The starting design was a nanobody modelled against a BrnT family toxin from Azospirillum rugosum. It sat along an acidic loop of the toxin, holding on mainly through CDR3, with help from CDR1 and CDR2. All the structures here were computed, so every effect on binding is a prediction rather than a measurement.

The target sequence: MRYRIACSTLGINMRIARIGKLTFRQTSEEFEGFDWNEPNRDRHFAKHGIDFPIVAEVDWSKILKAPDTRKRYHPQRSVCLAFCPKLGRVLVIVYEKTDGVGTIISVRLANHVEEKLFHA

The starting nanobody: QVQLQESGGGLVQAGGSLRLSCAASGRTDNIFYIGWFRQAPGKEREFVAAINRRSSSTKYVDSVKGRFTISRDNSKNTVYLEMNSLKPEDTAVYYCGAARFGRGGPRKPEGYEYWGQGTQVTVSS

In silico complex, binder last:
Amino acid sequence: MRYRIACSTLGINMRIARIGKLTFRQTSEEFEGFDWNEPNRDRHFAKHGIDFPIVAEVDWSKILKAPDTRKRYHPQRSVCLAFCPKLGRVLVIVYEKTDGVGTIISVRLANHVEEKLFHA
Amino acid sequence: QVQLQESGGGLVQAGGSLRLSCAASGRTDNIFYIGWFRQAPGKEREFVAAINRRSSSTKYVDSVKGRFTISRDNSKNTVYLEMNSLKPEDTAVYYCGAARFGRGGPRKPEGYEYWGQGTQVTVSS
Repeated sequence: MRYRIACSTLGINMRIARIGKLTFRQTSEEFEGFDWNEPNRDRHFAKHGIDFPIVAEVDWSKILKAPDTRKRYHPQRSVCLAFCPKLGRVLVIVYEKTDGVGTIISVRLANHVEEKLFHA
Repeated sequence: QVQLQESGGGLVQAGGSLRLSCAASGRTDNIFYIGWFRQAPGKEREFVAAINRRSSSTKYVDSVKGRFTISRDNSKNTVYLEMNSLKPEDTAVYYCGAARFGRGGPRKPEGYEYWGQGTQVTVSS
């Protein structure tokens, strides 16, 4: 997997990183609340061992965020890398944001490459 | 454990003002919203106002916009509801709630895990 980090300055440092088709930009995120589908939450927990409520423990002030271009009918869907202090690990979070509410689609631990990219 | 304690209710004439307080204690560090709801006899609990504890973003039900103001004092872990131009229709038990996640946004009582015992507000004509 190849990635590229570039910094562009308009009075701020904005980190850019690529993984596959996704282009991640360093940013912050704010939510008015979180939501999720309960059957999806249960299925996801069985598969990944990470429960959706963990997103409330994430440091949203410094994330790498990319539009999820894999799903062209979901323009509000994003993929992010975010640090979770409670776990001491980087998480990969897929979510859609509508009217400030973040609906969680998927949460998993970042792999080694993703961890390195986040901390680079 | 989060404990919520409402205060400031009472009897007031129409057109008058009251200030409600919601004091939060316990493990409050992961509370996303504090919200005010009200319940009149025979009715379901109705959203009034909410404040995001991190951003201070506020939301109101339309019937109270311009009359009620929600605010917070982070140093006291307290949220206030200033109620002005009170009407008999505002008569209800007022509850504060705390939400760890704010599921469905701040307006839905189902997203609030902790509640106070309520404070009565009575507005006479």

Residues are numbered sequentially along each chain, not by an antibody scheme. In CDR3, the binder's F101 made a backbone hydrogen bond with target F34 and rested against W36, P53 and A56. Nearby, binder R103 formed salt bridges with target D35 and E38, lay against W36 and hydrogen-bonded to its backbone. In CDR1, binder F32 covered target G33 and F34, while Y33 hydrogen-bonded to both the side chain and backbone of target E32, which K59 of CDR2 also touched. This was our first reference, meaning the best design so far, on which each new design was built and against which it was judged. Replacements always name binder residues.

We began with Y33L/R103D/G105T. Y33 had held target E32, R103 had bridged D35 and E38, and G105 had grazed target V101. Basically, these replacements pushed predicted binding downward, and the model could not place the binder reliably. An aspartate facing acidic residues would be repelled, though its share of the loss could not be separated.

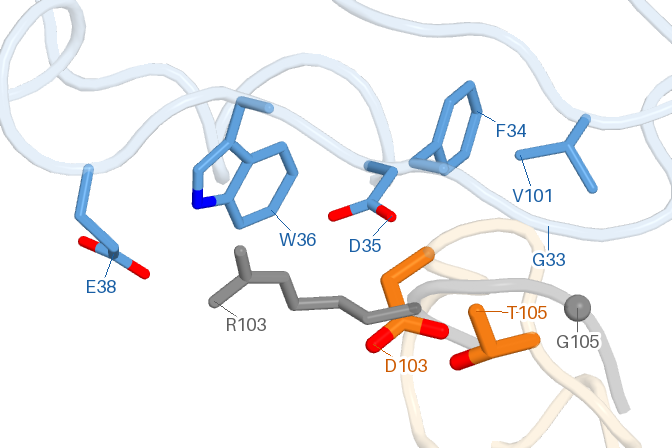
R103D and G105T laid onto the earlier pose near target D35, W36, E38 and V101, with old side chains gray, new ones orange and target residues blue. Only one of the repeated predictions is pictured each time, with dashes for its possible hydrogen bonds; the text follows the consensus of the predictions, so the two can differ.

Next came F101S/R103Q/G105Y, changing the ring against target W36, P53 and A56, the arginine at D35 and E38, and the glycine near target V101. When these were introduced into the reference, predicted binding declined. No dependable pose emerged, perhaps because a hydrophobic contact and a positive charge went together.

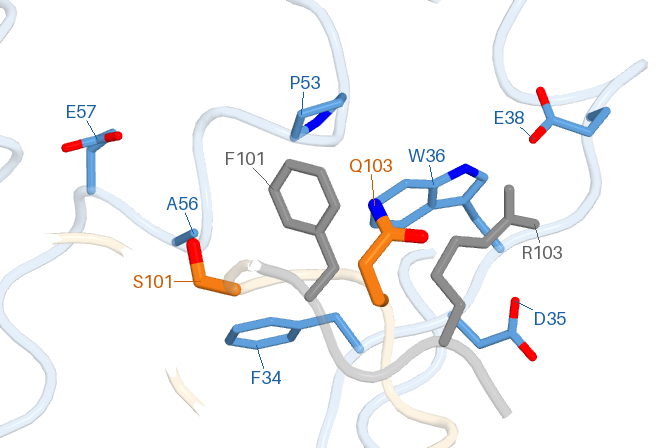
F101S and R103Q laid onto the earlier pose near target D35, W36, E38, P53 and A56.

In F32M/G102S/R103N, the old F32 had covered target G33 and F34, G102 had brushed the same pair, and R103 had made its salt bridges. The design was evaluated for binding, and the computed call was unfavorable. Its placement was uncertain. Asparagine has neither the reach nor the charge of arginine, but it was only one suspect.

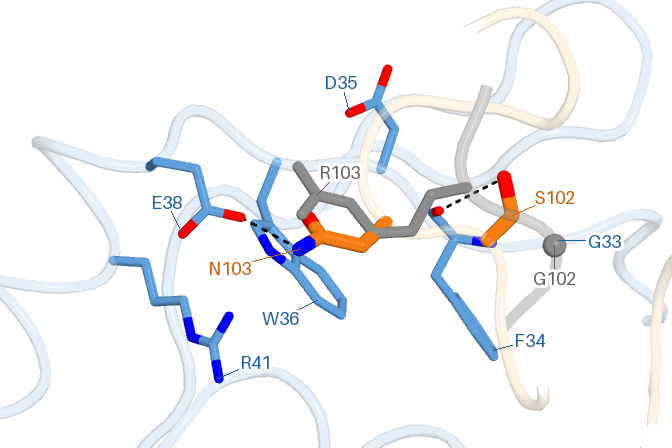
R103N and G102S near target G33, F34, D35, W36 and E38.

G102L changed only the glycine that skimmed target G33 and F34. When we put it into the binder, predicted affinity fell. There was no trustworthy pose to inspect, but a leucine may have been too bulky so near the target's backbone.

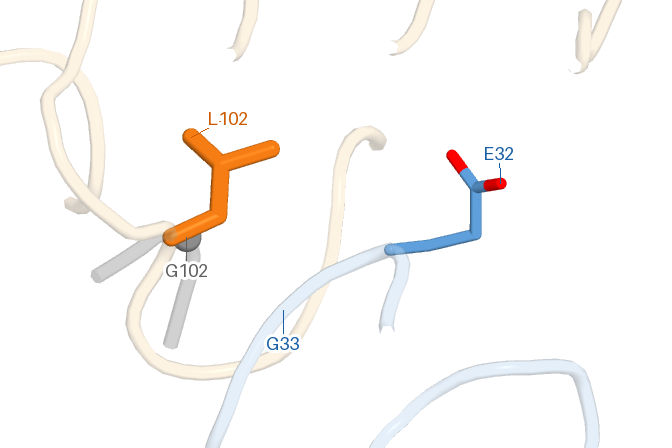
G102L beside target E32 and G33.

Then we had S55T/R103Q/G105R. S55 in CDR2 had lightly touched target E30, R103 had paired with D35 and E38, and G105 had skirted target V101. The result was a looser predicted binder than the reference, with no settled position. An arginine farther along the loop apparently could not make up for what these replacements removed.

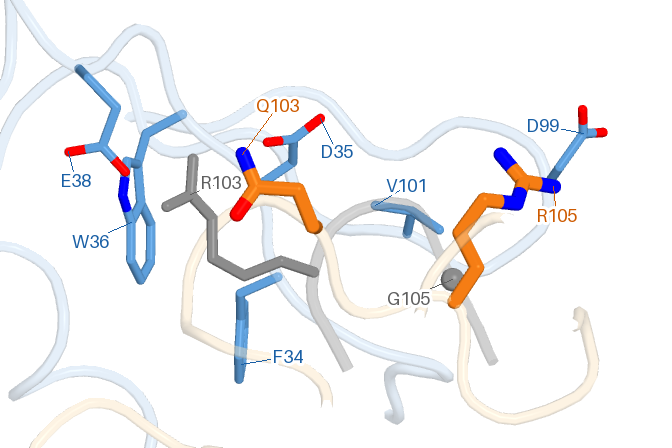
R103Q and G105R near target D35, W36, E38, D99 and V101.

F32D/F101L/R103F altered the residues lying on target G33 and F34, on the W36 and P53 patch, and on D35 and E38, respectively. Basically, it drove computed binding down, and the docking became unreliable. Phenylalanine at 103 could in principle still lean on a tryptophan, but it offers nothing to carboxylates, and the other changes may have hurt too.

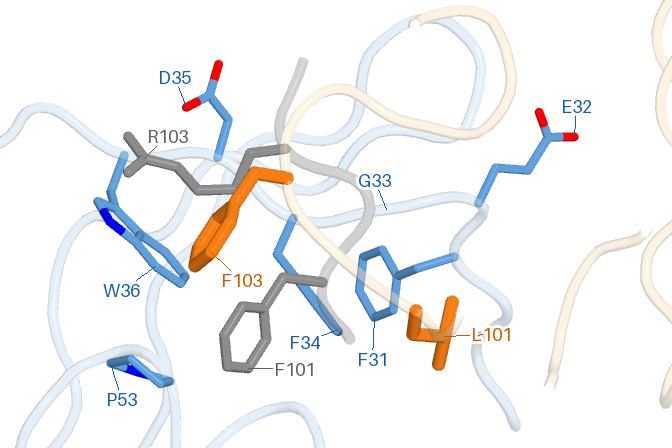
F101L and R103F near target F34, D35, W36 and P53.

F101V swapped out just the ring that lay against target W36, P53 and A56. When it was introduced into the reference, predicted binding held steady. Valine kept those contacts and the backbone bond to F34, while binder S55 gained a hydrogen bond to target E30 and G104 a backbone bond to F34. The patch therefore seemed not to require an aromatic ring. With no clear gain, the reference stayed as it was.

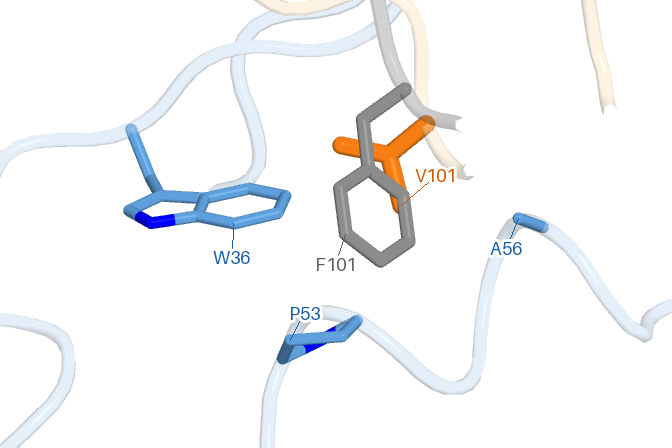
F101V against target W36, P53 and A56.

For R100Y/G102S/R103Q, the old R100 had just reached target A56, G102 had bordered G33 and F34, and R103 had engaged D35 and E38. The predicted effect on binding was unfavorable, and the model found no convincing arrangement. Removing two arginines plausibly weakened the attraction to this acidic surface.

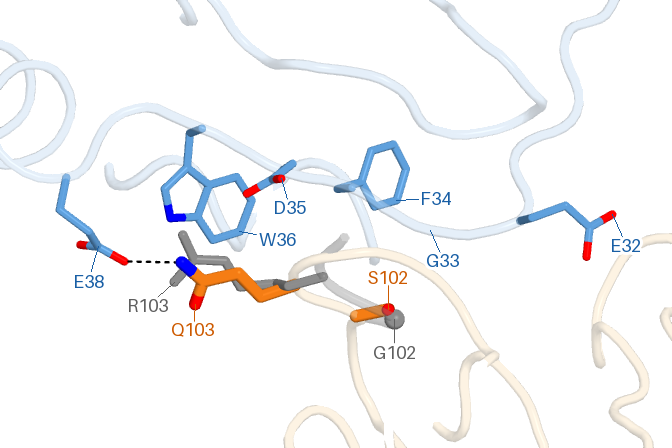
R103Q and G102S near target G33, F34, D35, W36 and E38.

A99P changed a CDR3 residue that had no consistent contact with the target. When we put it in, modelled affinity fell and the pose became doubtful. Contacts did not explain this, although proline restricts the backbone and might have distorted the loop.

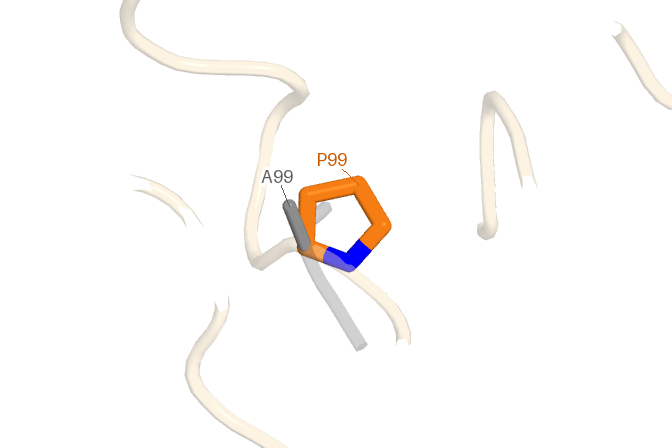
A99P, with no target residue close enough to be drawn.

R103H replaced, on its own, the arginine that met target D35, W36 and E38. It gave a looser predicted binder than the reference, one that could not be positioned with confidence. Histidine is shorter and mostly uncharged at neutral pH, so it probably could not sustain the salt bridges. This was the cleanest evidence that the arginine itself mattered.

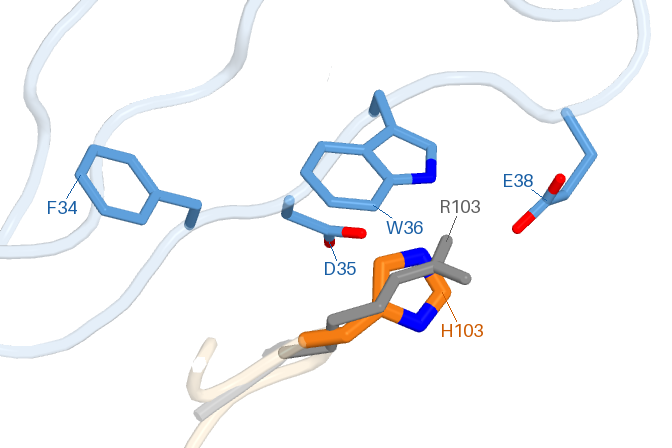
R103H near target F34, D35, W36 and E38.

Y33V/F101I/R103G changed the binder's partners for target E32, for the W36 and P53 patch, and for D35 and E38. Basically, it sent predicted binding downward, leaving no reliable complex. Given the histidine result, losing the arginine might have been enough, so we learned little about valine or isoleucine.

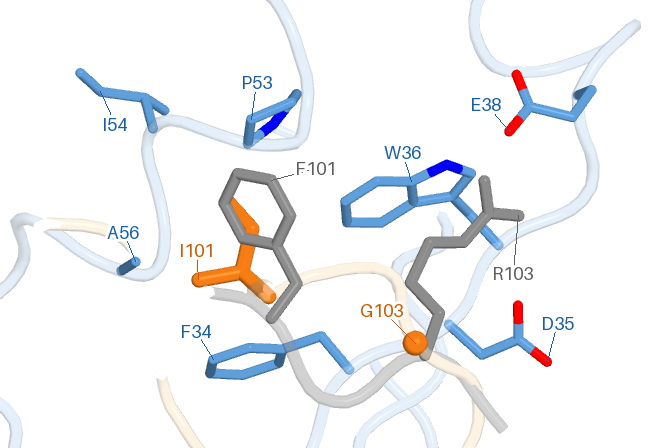
F101I and R103G near target D35, W36, E38, P53 and A56.

With F32L/S55R/G105Y, the affected residues were the ring over target G33 and F34, the serine near E30 and the glycine near target V101. When these entered the reference, computed binding declined and the orientation was unresolved. Keeping R103 was thus no guarantee. Larger side chains at 55 and 105 may have crowded the interface, but no single cause was isolated.

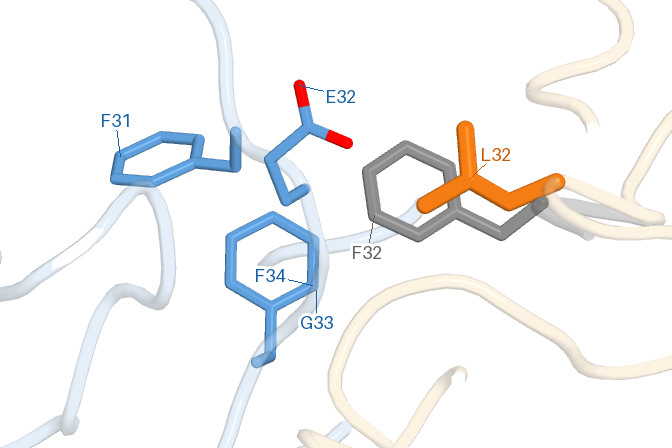
F32L laid onto the earlier pose near target F31, E32, G33 and F34.

G104R replaced a glycine in slight contact with target F34, D35 and V101. It was evaluated alone, and the predicted call was unfavorable, with no credible pose. A positive charge near D35 sounds attractive, but the loop may have needed glycine's small size or flexibility there.

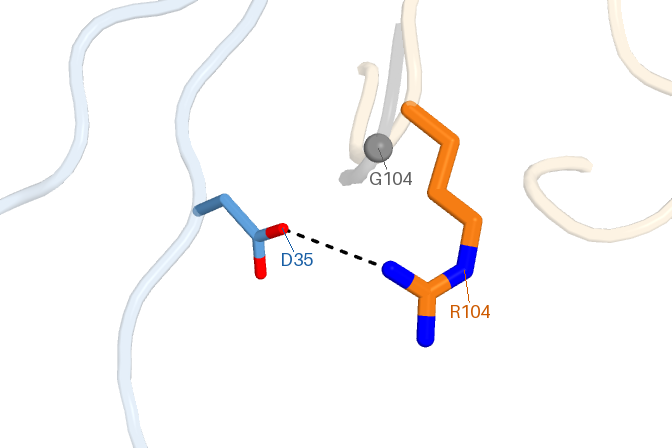
G104R beside target D35.

G102A added a methyl group to the glycine bordering target G33 and F34. When we put it into the binder, predicted affinity rose, and this became the reference. Alanine lightly touched E32 as well as G33 and F34, while binder Y33 lost its hydrogen bond to the E32 backbone. Those contacts hardly explained the gain. A methyl might have steadied the loop in a space too tight for leucine.

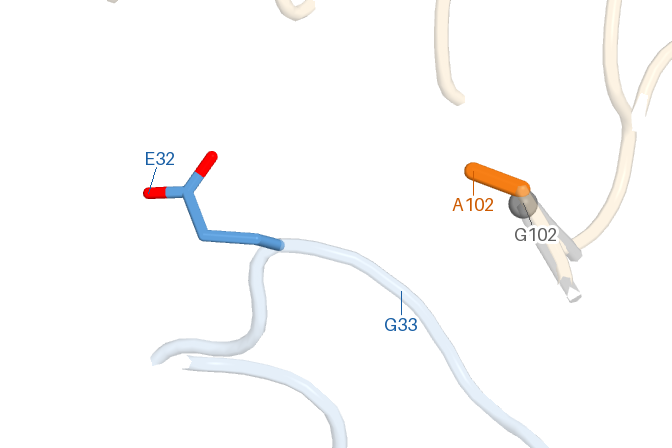
G102A beside target E32 and G33.

On that background came K59I/F101M/G105V. K59 had been in faint contact with target E32, F101 still lay on W36, P53 and A56, and G105 grazed target E32 and V101. The resulting binder was predicted to be far looser than the reference, and its placement could not be trusted. Losing a lysine near a glutamate, or crowding the glycine's position, could each have contributed, as could the methionine.

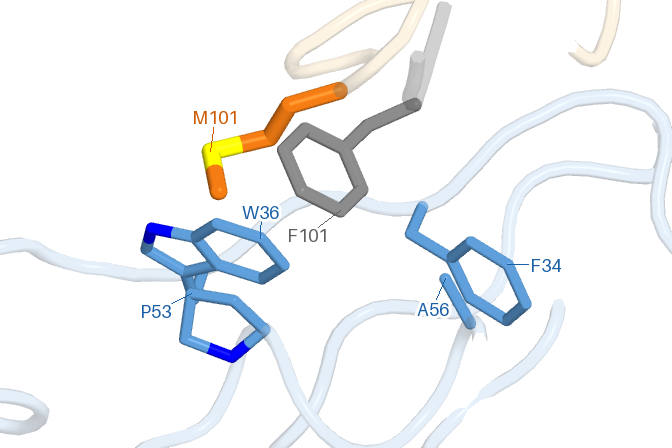
F101M laid onto the earlier pose near target F34, W36, P53 and A56.

F101L returned to the ring on target W36, P53 and A56. Basically, it pushed predicted binding lower. Leucine kept the backbone bond to F34 and still met W36 and P53, but no longer A56. Binder N30 gained a hydrogen bond to target E57, and G104 a backbone bond to F34, without rescuing the design. Since valine had been tolerated, albeit on the earlier reference, shape seemed to matter beyond hydrophobicity.

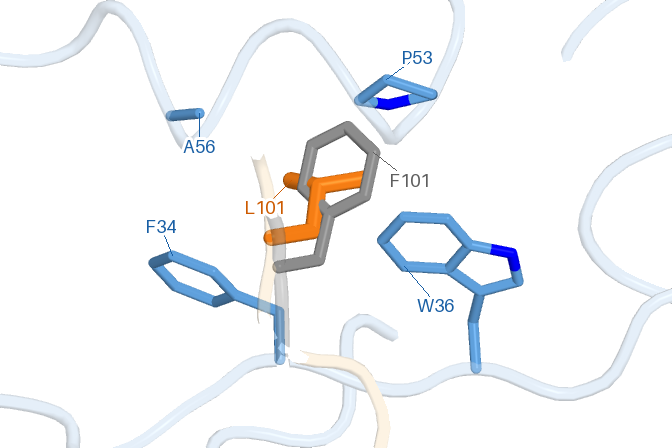
F101L near target F34, W36, P53 and A56.

In Y33F/F101V/P106I, the old Y33 had hydrogen-bonded to target E32, F101 had occupied the W36, P53 and A56 patch, and P106 had rested on E32. When these were introduced into the reference, predicted binding improved greatly, and the design took over as reference. Binder F33, lacking the hydroxyl, now lay on target G33 and F34. Binder F32 left target F31, G33 and F34 for A56 and E57, and S57 of CDR2 settled against E30. The new valine kept the backbone bond to F34 and nestled against F34, W36 and P53.

Isoleucine at 106 still touched target E32 and added a backbone hydrogen bond to it, plausibly because it has the amide hydrogen that proline lacks. Valine alone had been neutral earlier and the other replacements were never isolated, so the credit belonged to the combination.

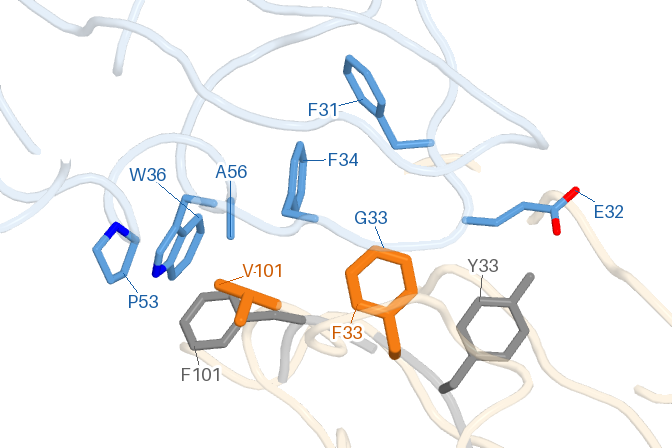
F101V and Y33F near target E32, G33, F34, W36, P53 and A56.

S55G removed a serine that by then hydrogen-bonded to target E30. Its effect on binding was evaluated, and the computed call was unfavorable. Glycine made no lasting contact, and binder S57 came away from E30. Binder R54 gained a salt bridge and S56 a hydrogen bond to that glutamate, but these apparently did not compensate, and the serine stayed.

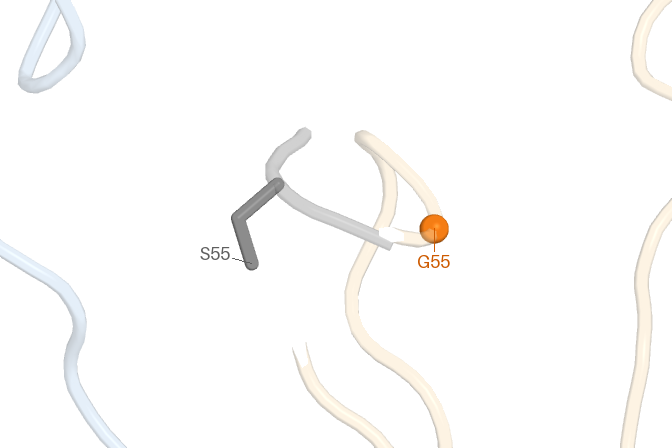
S55G, with the old binder laid onto the new pose and no target residue close enough to be drawn.

The best design overall carried Y33F/F101V/G102A/P106I, with a confidently modelled interface and far better predicted binding than the start.

Its sequence: QVQLQESGGGLVQAGGSLRLSCAASGRTDNIFFIGWFRQAPGKEREFVAAINRRSSSTKYVDSVKGRFTISRDNSKNTVYLEMNSLKPEDTAVYYCGAARVARGGIRKPEGYEYWGQGTQVTVSS

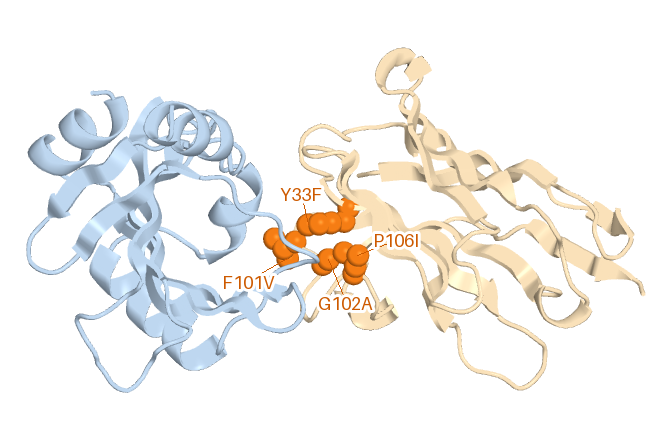
The whole final complex, with the target pale blue, the binder pale orange and the side chains that differ from the start as orange spheres.

So what did this target want? The predictions favored a CDR3 that paired backbone to backbone with the toxin's loop, through binder positions 101 and 104 to target F34, and through 106 to E32. They favored arginine at 103 for target D35, W36 and E38, a compact valine at 101 against F34, W36 and P53, alanine at 102, glycine at 104 and, within the successful combination, isoleucine at 106. In CDR1, the preferred design placed phenylalanine at 33 over target G33 and F34, and another at 32 against A56 and E57.

Around that core, polar and basic side chains met the target's acids. Binder N52 and S55 hydrogen-bonded to E30, K59 and R107 formed salt bridges with E32, and R100 with E57, while R54 bonded to the backbone of E57 and V58. Extra positive charge was not automatically welcome, and binder R100 and R103 already sat near target K86 and R41. The predictions argued against replacing R103, and against proline at 99, leucine at 101 or 102, arginine at 104 and glycine at 55. Every design that enlarged G105 also fared worse, though always alongside other replacements.